The target is pig antileukoproteinase, a small, disulfide-rich protease inhibitor.

Target sequence: AENALKGGACPPRKIVQCLRYEKPKCTSDWQCPDKKKCCRDTCAIKCLNPVAITNPVKVKPGKCPVVYGQCMMLNPPNHCKTDSQCLGDLKCCKSMCGKVCLTPVKA

Starting binder, a helical miniprotein of 91 residues: SLSEAEQIAEQFLVQIAQMAGTGNVMLGKKYADNFVKVLKKNGFIELKYLKAIEKYLERNLKKLDKKKDSYLFAMVKEMIRRIRRLIKKAQ

A model of the two together, with the target as the first chain:
């Protein structure tokens, strides 16, 4: 089996000068329970909760269509937040009722 | 344009799906009235647009199971009925 990394990133650590380093409590993410990752934490290596990887979200080509009507629901739900949540070439667009996956309009 | 007419139909179909998924229910006649009102406001009541909308709606109706998707089926069928009436008047 591979020593695959768990999702997320190790929390940022401060740059400090250590007099002594603690004995590592792990050598791979697999030695950590649940979702925890094996991370450097100042003068130690131990299992820490991951933080989000901050990458730009990809936007699919095309434009969202113009909204033509009014919502007929109270407090309409959003069905997506980003284009990547939509199947195929569909984009996450403001619709009559919240955000939904719609067919893009060509530029 | 023809694509704009189909965009209106798509947006109204998406709203029906949202209403079914959240338990919101509206009478088919009232929903169809609003659909036609939006078509009229945007100038999509000419025969070419109506035929394109009818075809679009029929393709989507075929994807629905009358028993499992009873609300969606009824709503789309009412939209088609209203479009067919408009086509008859436009001929």
């Amino acid at each position: 089996a591979e020593n695959a990394l768990k999702g997320g990133a190790c929390p940022p650590r401060k740059i400090v000068q250590c007099l002594r380093y603690e004995k590592p409590k792990c050598t791979s993410d697999w030695q950590c329970p649940d979702k925890k990752k094996c991370c450097r934490d100042t003068c130690a290596i131990k299992c820490l909760n991951p933080v989000a990887i901050t990458n730009p979200v990809k936007v699919k080509p095309g434009k969202c269509p113009v909204v033509y009507g009014q919502c007929m629901m109270l407090n309409p739900p959003n069905h997506c937040k980003t284009d990547s949540q939509c199947l195929g070439d569909l984009k996450c667009c403001k619709s009559m009722c919240g955000k939904v996956c719609l067919t893009p309009v060509k530029a | 344009s023809l694509s704009e007419a189909e965009q209106i139909a798509e947006q109204f179909l998406v709203q029906i799906a949202q209403m079914a998924g959240t338990g919101n229910v509206m009478l088919g006649k009232k929903y169809a009235d609003n659909f036609v009102k939006v078509l009229k406001k945007n100038g999509f009541i000419e025969l070419k647009y109506l035929k394109a909308i009818e075809k679009y709606l029929e393709r989507n109706l075929k994807k629905l199971d009358k028993k499992k998707d009873s609300y969606l089926f009824a709503m789309v069928k009412e939209m088609i009925r209203r479009i067919r009436r408009l086509i008859k008047k436009a001929q």

The site is mostly loops: target P65 to M73, M96 and C97, and the stretch from V100 to V105. The binder lays helix 1 across them, while the following loop and helix 2 cover target M73, M72 and Y68. All structures and binding effects here are computed predictions, with nothing measured at the bench. Each trial mutates the best design so far, which we call the template.

## Trial 1: E4→K + E10→Q + N34→E

Binder E4 grazes target Y68, E10 lies against L102 and hydrogen-bonds to T103, and N34 rests on M72. With all three mutated, the binder is predicted to hold about as tightly as the template, which we keep. K4 and E34 make much the same contacts, while Q10 gives up the bonds to target T103, suggesting that they contribute little here.

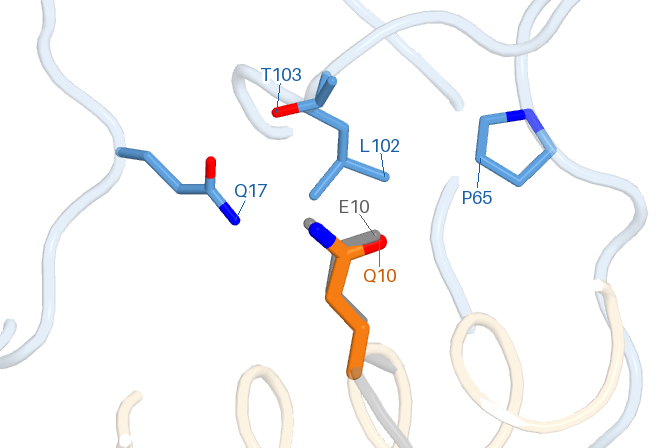
E10→Q near target Q17, P65, L102 and T103, with the old side chain gray, the new one orange and target residues blue. Throughout, dashed lines are the polar contacts of just the one model drawn; the discussion ignores those that don't recur across predictions.

## Trial 2: Q11→M + Q15→L + M26→I

Binder Q11 hydrogen-bonds to the backbone of target V66 and Y68. Q15 bonds to that of M72 and touches M96 and C97, and M26 leans on M72. The predicted binding outlook is strongly negative, and the model cannot place the binder reliably. Stripping polar partners from the target backbone may be the cost, but the three mutations cannot be separated here.

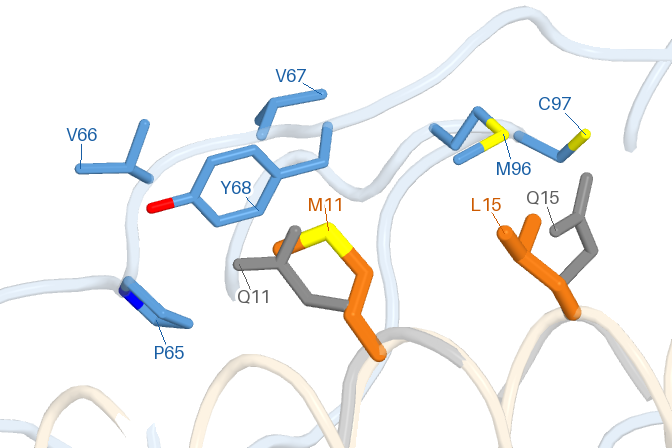
Q11→M + Q15→L, with target P65 to Y68, M96 and C97.

## Trial 3: E10→Q + V14→I + V38→I

Binder E10 engages target L102 and T103, V14 touches V100, and V38 touches Y68. By the model, these mutations probably leave binding about as tight, and the template stands. Q10 now bonds to target Q17. Both isoleucines keep their partners and I14 adds target Y21, so an extra carbon seems tolerated at either position.

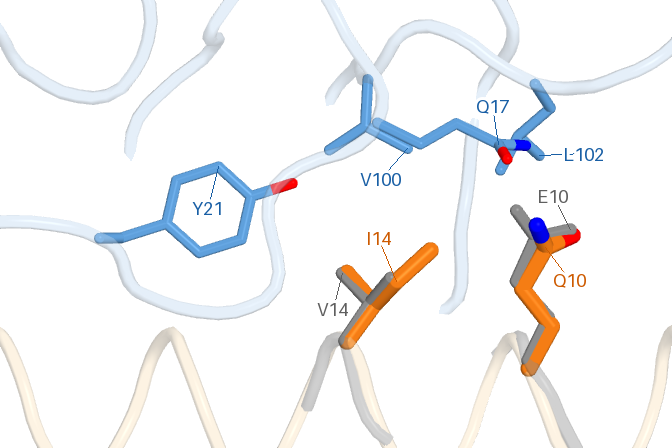
E10→Q + V14→I beside target Q17, Y21, V100 and L102.

## Trial 4: I8→D + E10→F + V38→N

Binder I8 and V38 both lie against target Y68, and E10 sits by L102 and T103. For this variant, predicted binding deteriorates sharply, with no dependable docking. Putting polar groups around the tyrosine ring is a plausible cause, though F10 may share the blame.

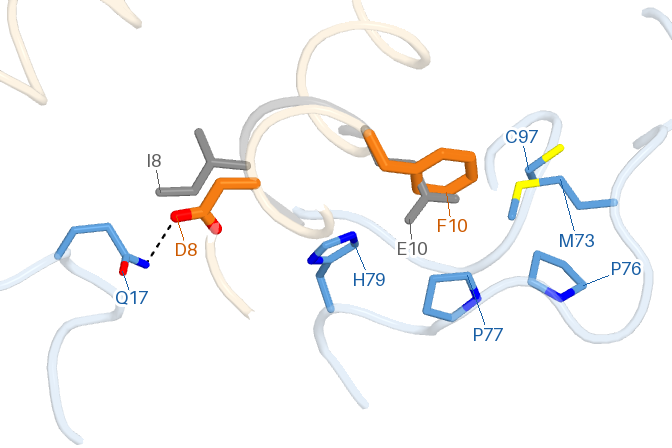
I8→D + E10→F, with target Q17, M73, P76, P77, H79 and C97.

## Trial 5: L27→S

Binder L27 is a loop residue with no lasting target contact. It is serine that we try here, and modelled binding is about the same, so the template stays. S27 also finds no regular partner, which probably explains the indifference.

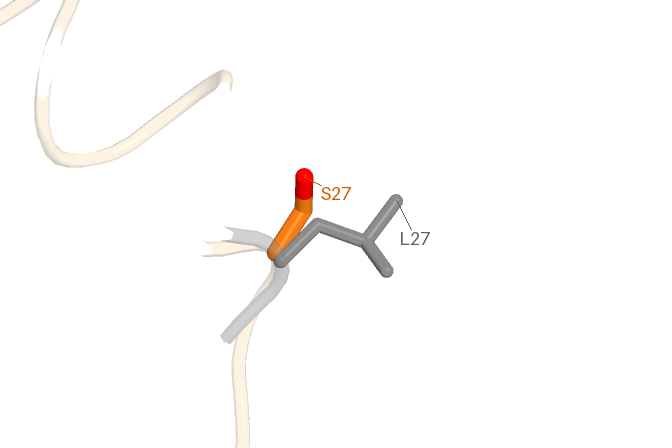
L27→S, with no target residue near enough to draw.

## Trial 6: E10→Y + N24→Q + N42→H

Binder E10 contacts target L102 and T103, loop residue N24 touches M73, and N42 in helix 2 touches Y68. The computed outlook for binding is positive, and this becomes the template. The binder repositions, with Y10 resting on target L102 and bonding to the backbone of A4. Q24 keeps target M73 and adds L74, including a backbone hydrogen bond, while H42 stays on Y68. Longer reach at 10 and 24 may be what helps, although no mutation is isolated.

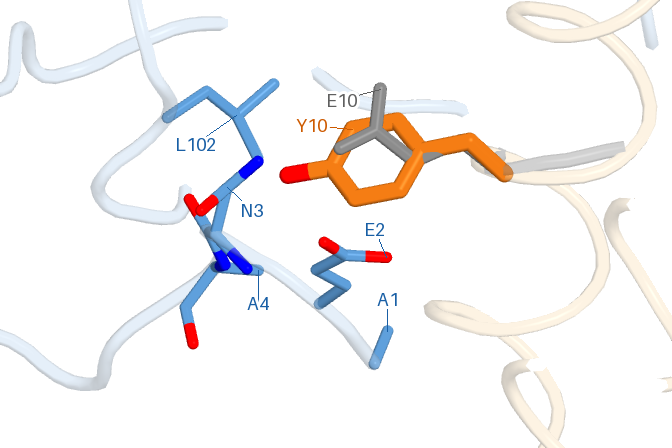
E10→Y beside target A1 to A4 and L102.

## Trial 7: T22→D

Binder T22, at the end of helix 1, touches target M73 and P77. Aspartate is expected to leave the binder holding less tightly. D22 keeps only M73, the binder moves, and its Q15 loses target M96. A carboxylate presumably suits this nonpolar patch poorly, and it is also unfavorable at a helix C-terminus.

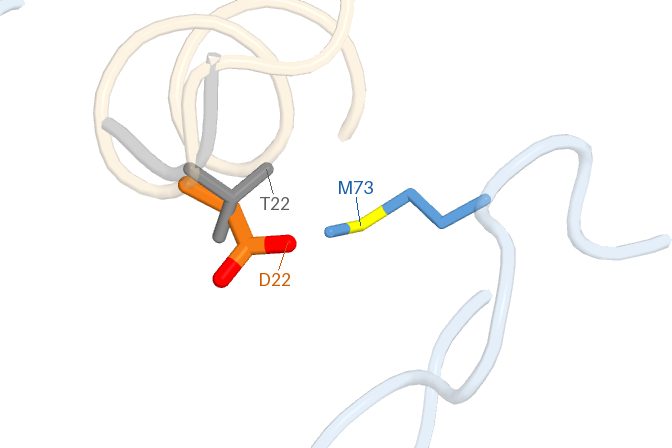
T22→D next to target M73.

## Trial 8: E4→K

In this template, binder E4 hydrogen-bonds to target Y68. For the lysine variant, modelled binding falls steeply. K4 only brushes the ring, the binder slides, and its Q24 loses packing against target L74. Lysine cannot accept a bond from the tyrosine hydroxyl. The same mutation may have passed unnoticed in trial 1 because that template had no such bond to lose.

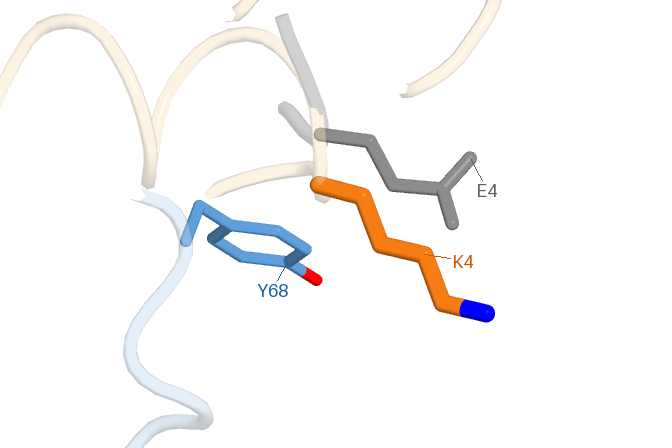
E4→K next to target Y68.

## Trial 9: E4→P

We again replace the binder glutamate that bonds to target Y68. This time it is proline, and the result is a predicted looser binder. P4 hardly reaches Y68, which again points to the missing hydrogen bond. The penalty is milder than with lysine, perhaps because proline adds no positive charge and is tolerated in a helix's first turn.

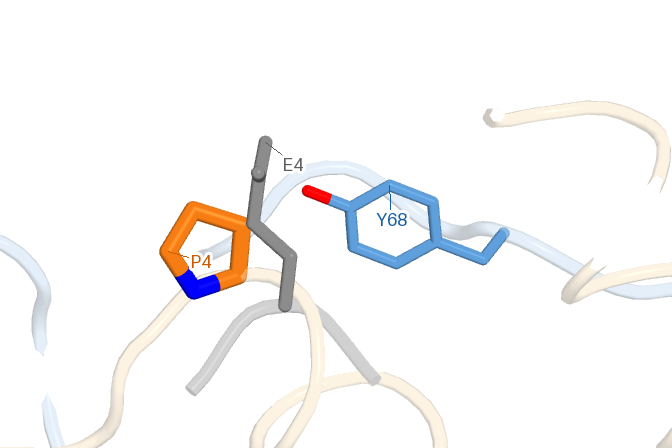
E4→P next to target Y68.

## Trial 10: Q18→M + L27→S + Y31→Q

Binder Q18 touches target M73 and bonds to the backbone of C97, Y31 covers M72, and L27 has no regular partner. The modelled binding outlook is negative. M18 contacts target M73 and P77 without the hydrogen bond, binder Q31 scarcely meets M72, and the docking changes. Since L27→S was neutral earlier, the other two are the likelier causes.

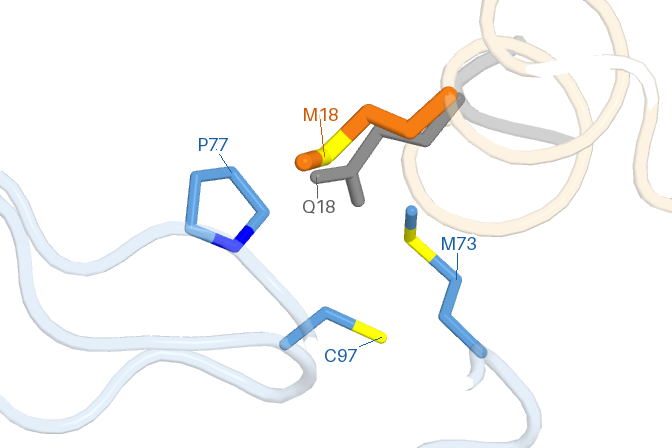
Q18→M among target M73, P77 and C97.

## Trial 11: Q11→M

Binder Q11 bonds to the backbone of target V66 and Y68 and touches M96. Methionine, by the prediction, probably tightens binding, and we carry it forward. M11 nestles among target P65, S95, M96 and L102, while binder Q7 takes over bonding to the V66 backbone. This largely nonpolar pocket seems to prefer a flexible hydrophobic side chain. Suspicion for trial 2 now falls on Q15→L or M26→I, though the template there was different.

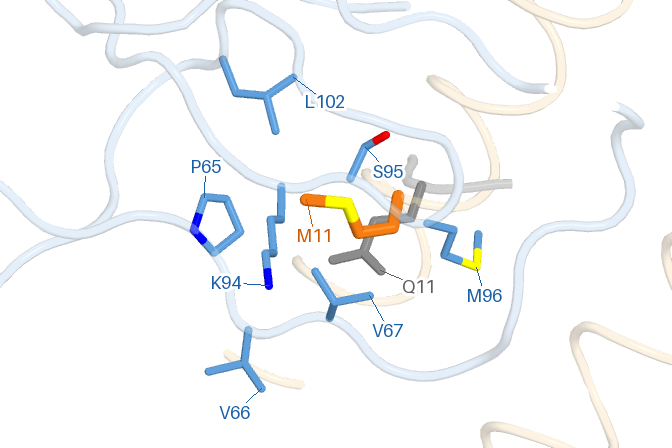
Q11→M among target P65 to V67, K94 to M96 and L102.

## Trial 12: Q7→M

Binder Q7 lies against target P65 and V105 and makes that bond to V66. For the methionine variant, computed binding weakens. M7 retains only P65, the binder shifts, and its Y10 loses a bond to the backbone of target T103. With position 11 now nonpolar, the V66 backbone probably depends on the amide at 7.

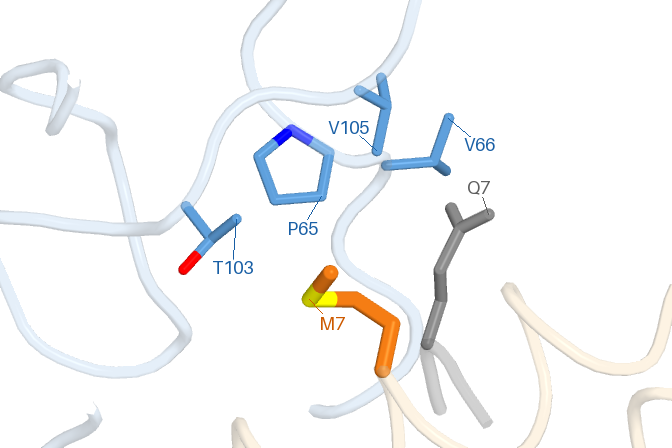
Q7→M near target P65, V66, T103 and V105.

## Trial 13: M11→W + Q18→I + Y56→R

Binder M11 fills its pocket, Q18 touches target W30 and M73 and bonds to C97, and Y56 in helix 3 skims E2. The triple mutant is predicted to be a far looser binder. W11 loses target P65, I18 loses the C97 bond, and R56 bonds to target Q17. Binder Q7 also leaves its partners as the complex rearranges. Tryptophan may be too bulky, but the loss at 18 could matter as much.

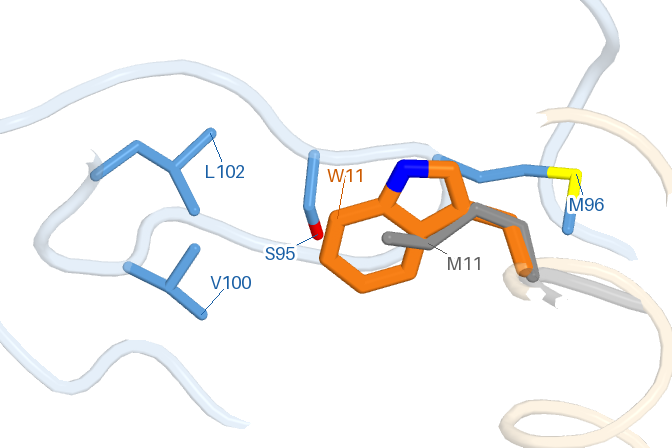
M11→W against target S95, M96, V100 and L102.

## Trial 14: H42→F

Binder H42 rests against target Y68. The predicted binding outlook is neutral, so histidine stays. F42 makes the same contact, which suggests that histidine's ring nitrogens add little here.

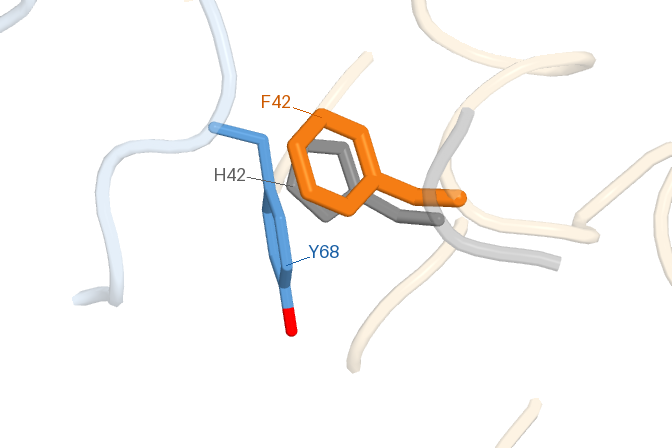
H42→F beside target Y68.

## Trial 15: Q18→W

Binder Q18 contacts target W30 and M73 while bonding to the C97 backbone. Tryptophan is expected to leave binding much weaker. No trustworthy complex emerges, so we cannot read new contacts. Crowding is possible, and all three variants lacking this glutamine fare worse, consistent with a need for its hydrogen bond.

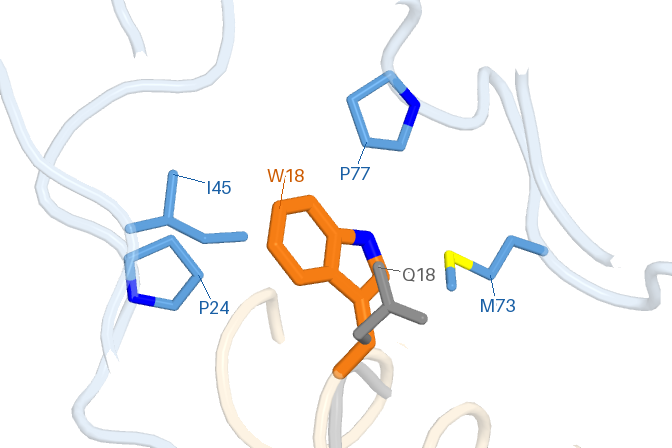
Q18→W, with target P24, I45, M73 and P77.

## Trial 16: V14→D

Binder V14, midway along helix 1, now sits against target A4 and L102. For the aspartate variant, predicted binding deteriorates badly. D14 finds a hydrogen bond to target Y21 and a salt bridge to R40, but the binder is displaced and its Q7 loses target P65, V66 and V105. The charge apparently cannot stay on the nonpolar patch, and its new partners do not compensate.

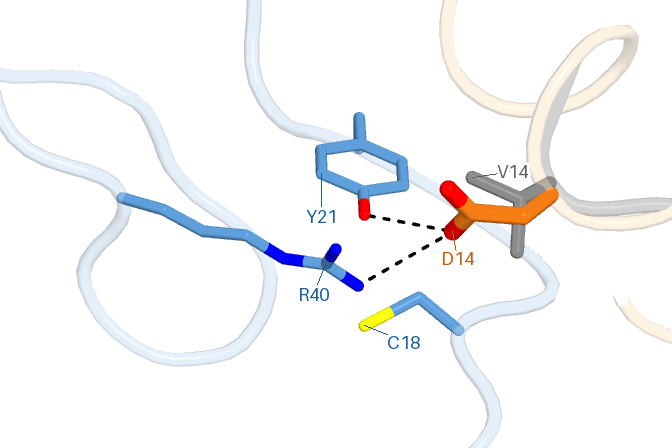
V14→D near target C18, Y21 and R40.

## Trial 17: Y10→E + Q24→N + H42→N

Binder Y10 touches target P65 and L102 and bonds to the backbone of N3 and T103. Q24 holds target M73 and L74, and H42 meets Y68. It is the reversal of trial 6 that is under test, and modelled binding is far looser, with no convincing placement. M11 therefore seems to need support from at least one of these residues, which may also bear on trial 2.

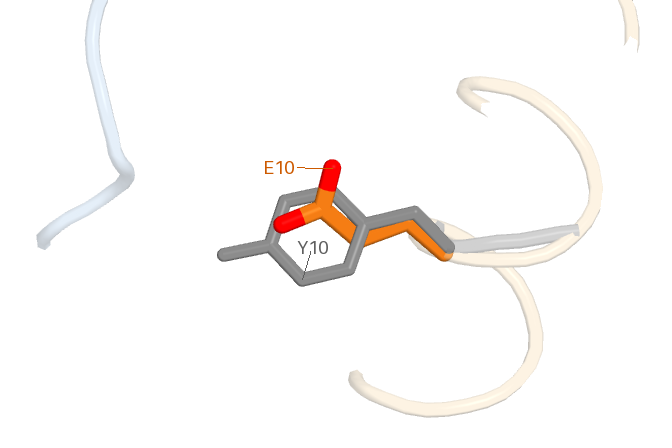
Y10→E, with no target residue within drawing range.

## Trial 18: D69→N

Binder D69, in a loop, hydrogen-bonds to target T27 and Q31. The computed binding outlook is strongly positive, and this becomes the template. Curiously, N69 only grazes those two residues, and binder K63 loses its salt bridge to target E2. Meanwhile binder L2 gains contact with that glutamate, and E4 settles against target V66 and Y68. Removing the charge may let the start of helix 1 seat better, but the contacts do not really explain so large a gain.

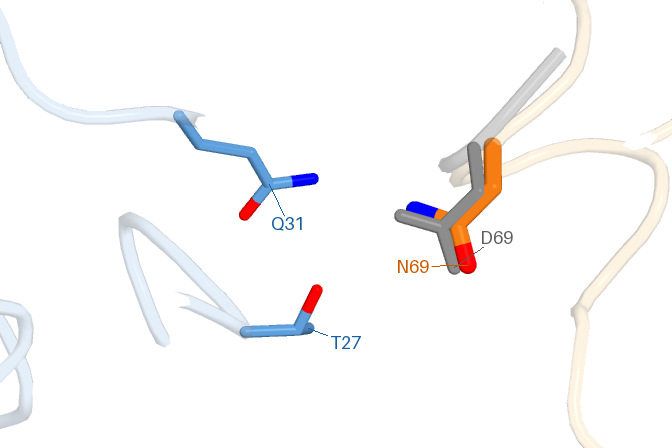
D69→N beside target T27 and Q31.

## Trial 19: V14→R

Binder V14 still contacts target A4 and L102. Arginine, in the model, leaves the binder holding far less tightly, with no reliable docking. Given that aspartate also costs heavily and isoleucine was tolerated earlier, this position probably needs a compact hydrophobic side chain.

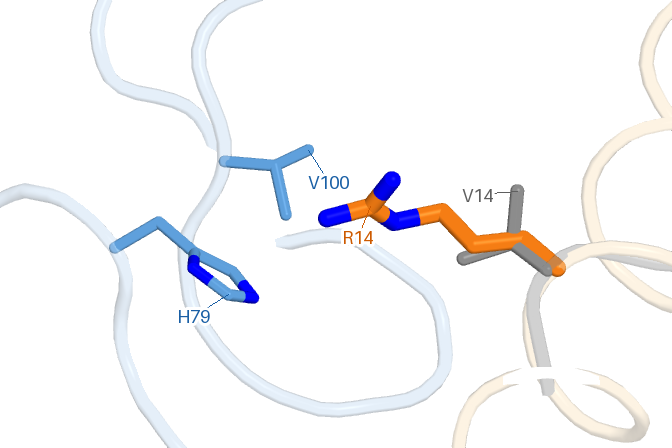
V14→R, with target H79 and V100.

## The resulting design

The best design is that of trial 18, carrying E10→Y + Q11→M + N24→Q + N42→H + D69→N. It is predicted to bind far better than the start, with a confidently modelled interface.

Final sequence: SLSEAEQIAYMFLVQIAQMAGTGQVMLGKKYADNFVKVLKKHGFIELKYLKAIEKYLERNLKKLDKKKNSYLFAMVKEMIRRIRRLIKKAQ

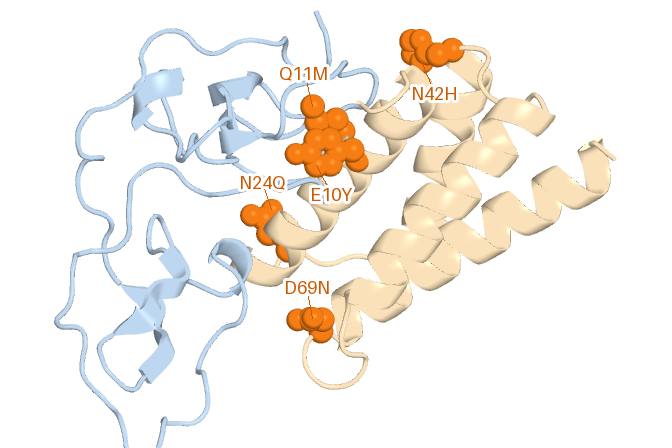
The whole final complex, with the target pale blue, the binder pale orange and side chains changed from the start as orange spheres.

## What this target wants

The predictions favor a helix that covers nonpolar patches while hydrogen-bonding to exposed loop backbone. At its center, they favor methionine at binder position 11, against target P65, V67, S95, M96 and L102, and a small hydrophobic residue at 14. Around these, glutamines at 7, 15, 18 and 24 bond to the backbone of target V66, M72, C97 and L74 respectively. Single mutations support 7 and 18, whereas 15 and 24 are tested only in combination. The same caveat applies to binder Y10, which both packs and bonds to backbone.

Target Y68 appears best served by a hydrogen-bond acceptor at binder position 4 and aliphatic residues at 8 and 38, with histidine or phenylalanine at 42. Binder M19, M26 and Y31 cover target M72 and M73, and neutral asparagine is strongly preferred to aspartate at binder position 69.

The predictions argue against either charge at 14, aspartate at 22, lysine or proline at 4, methionine at 7, and tryptophan at 18 and possibly 11. They favor trading a backbone-bonding glutamine for a hydrophobic residue where a pocket awaits it and a neighbor can take over the bonding.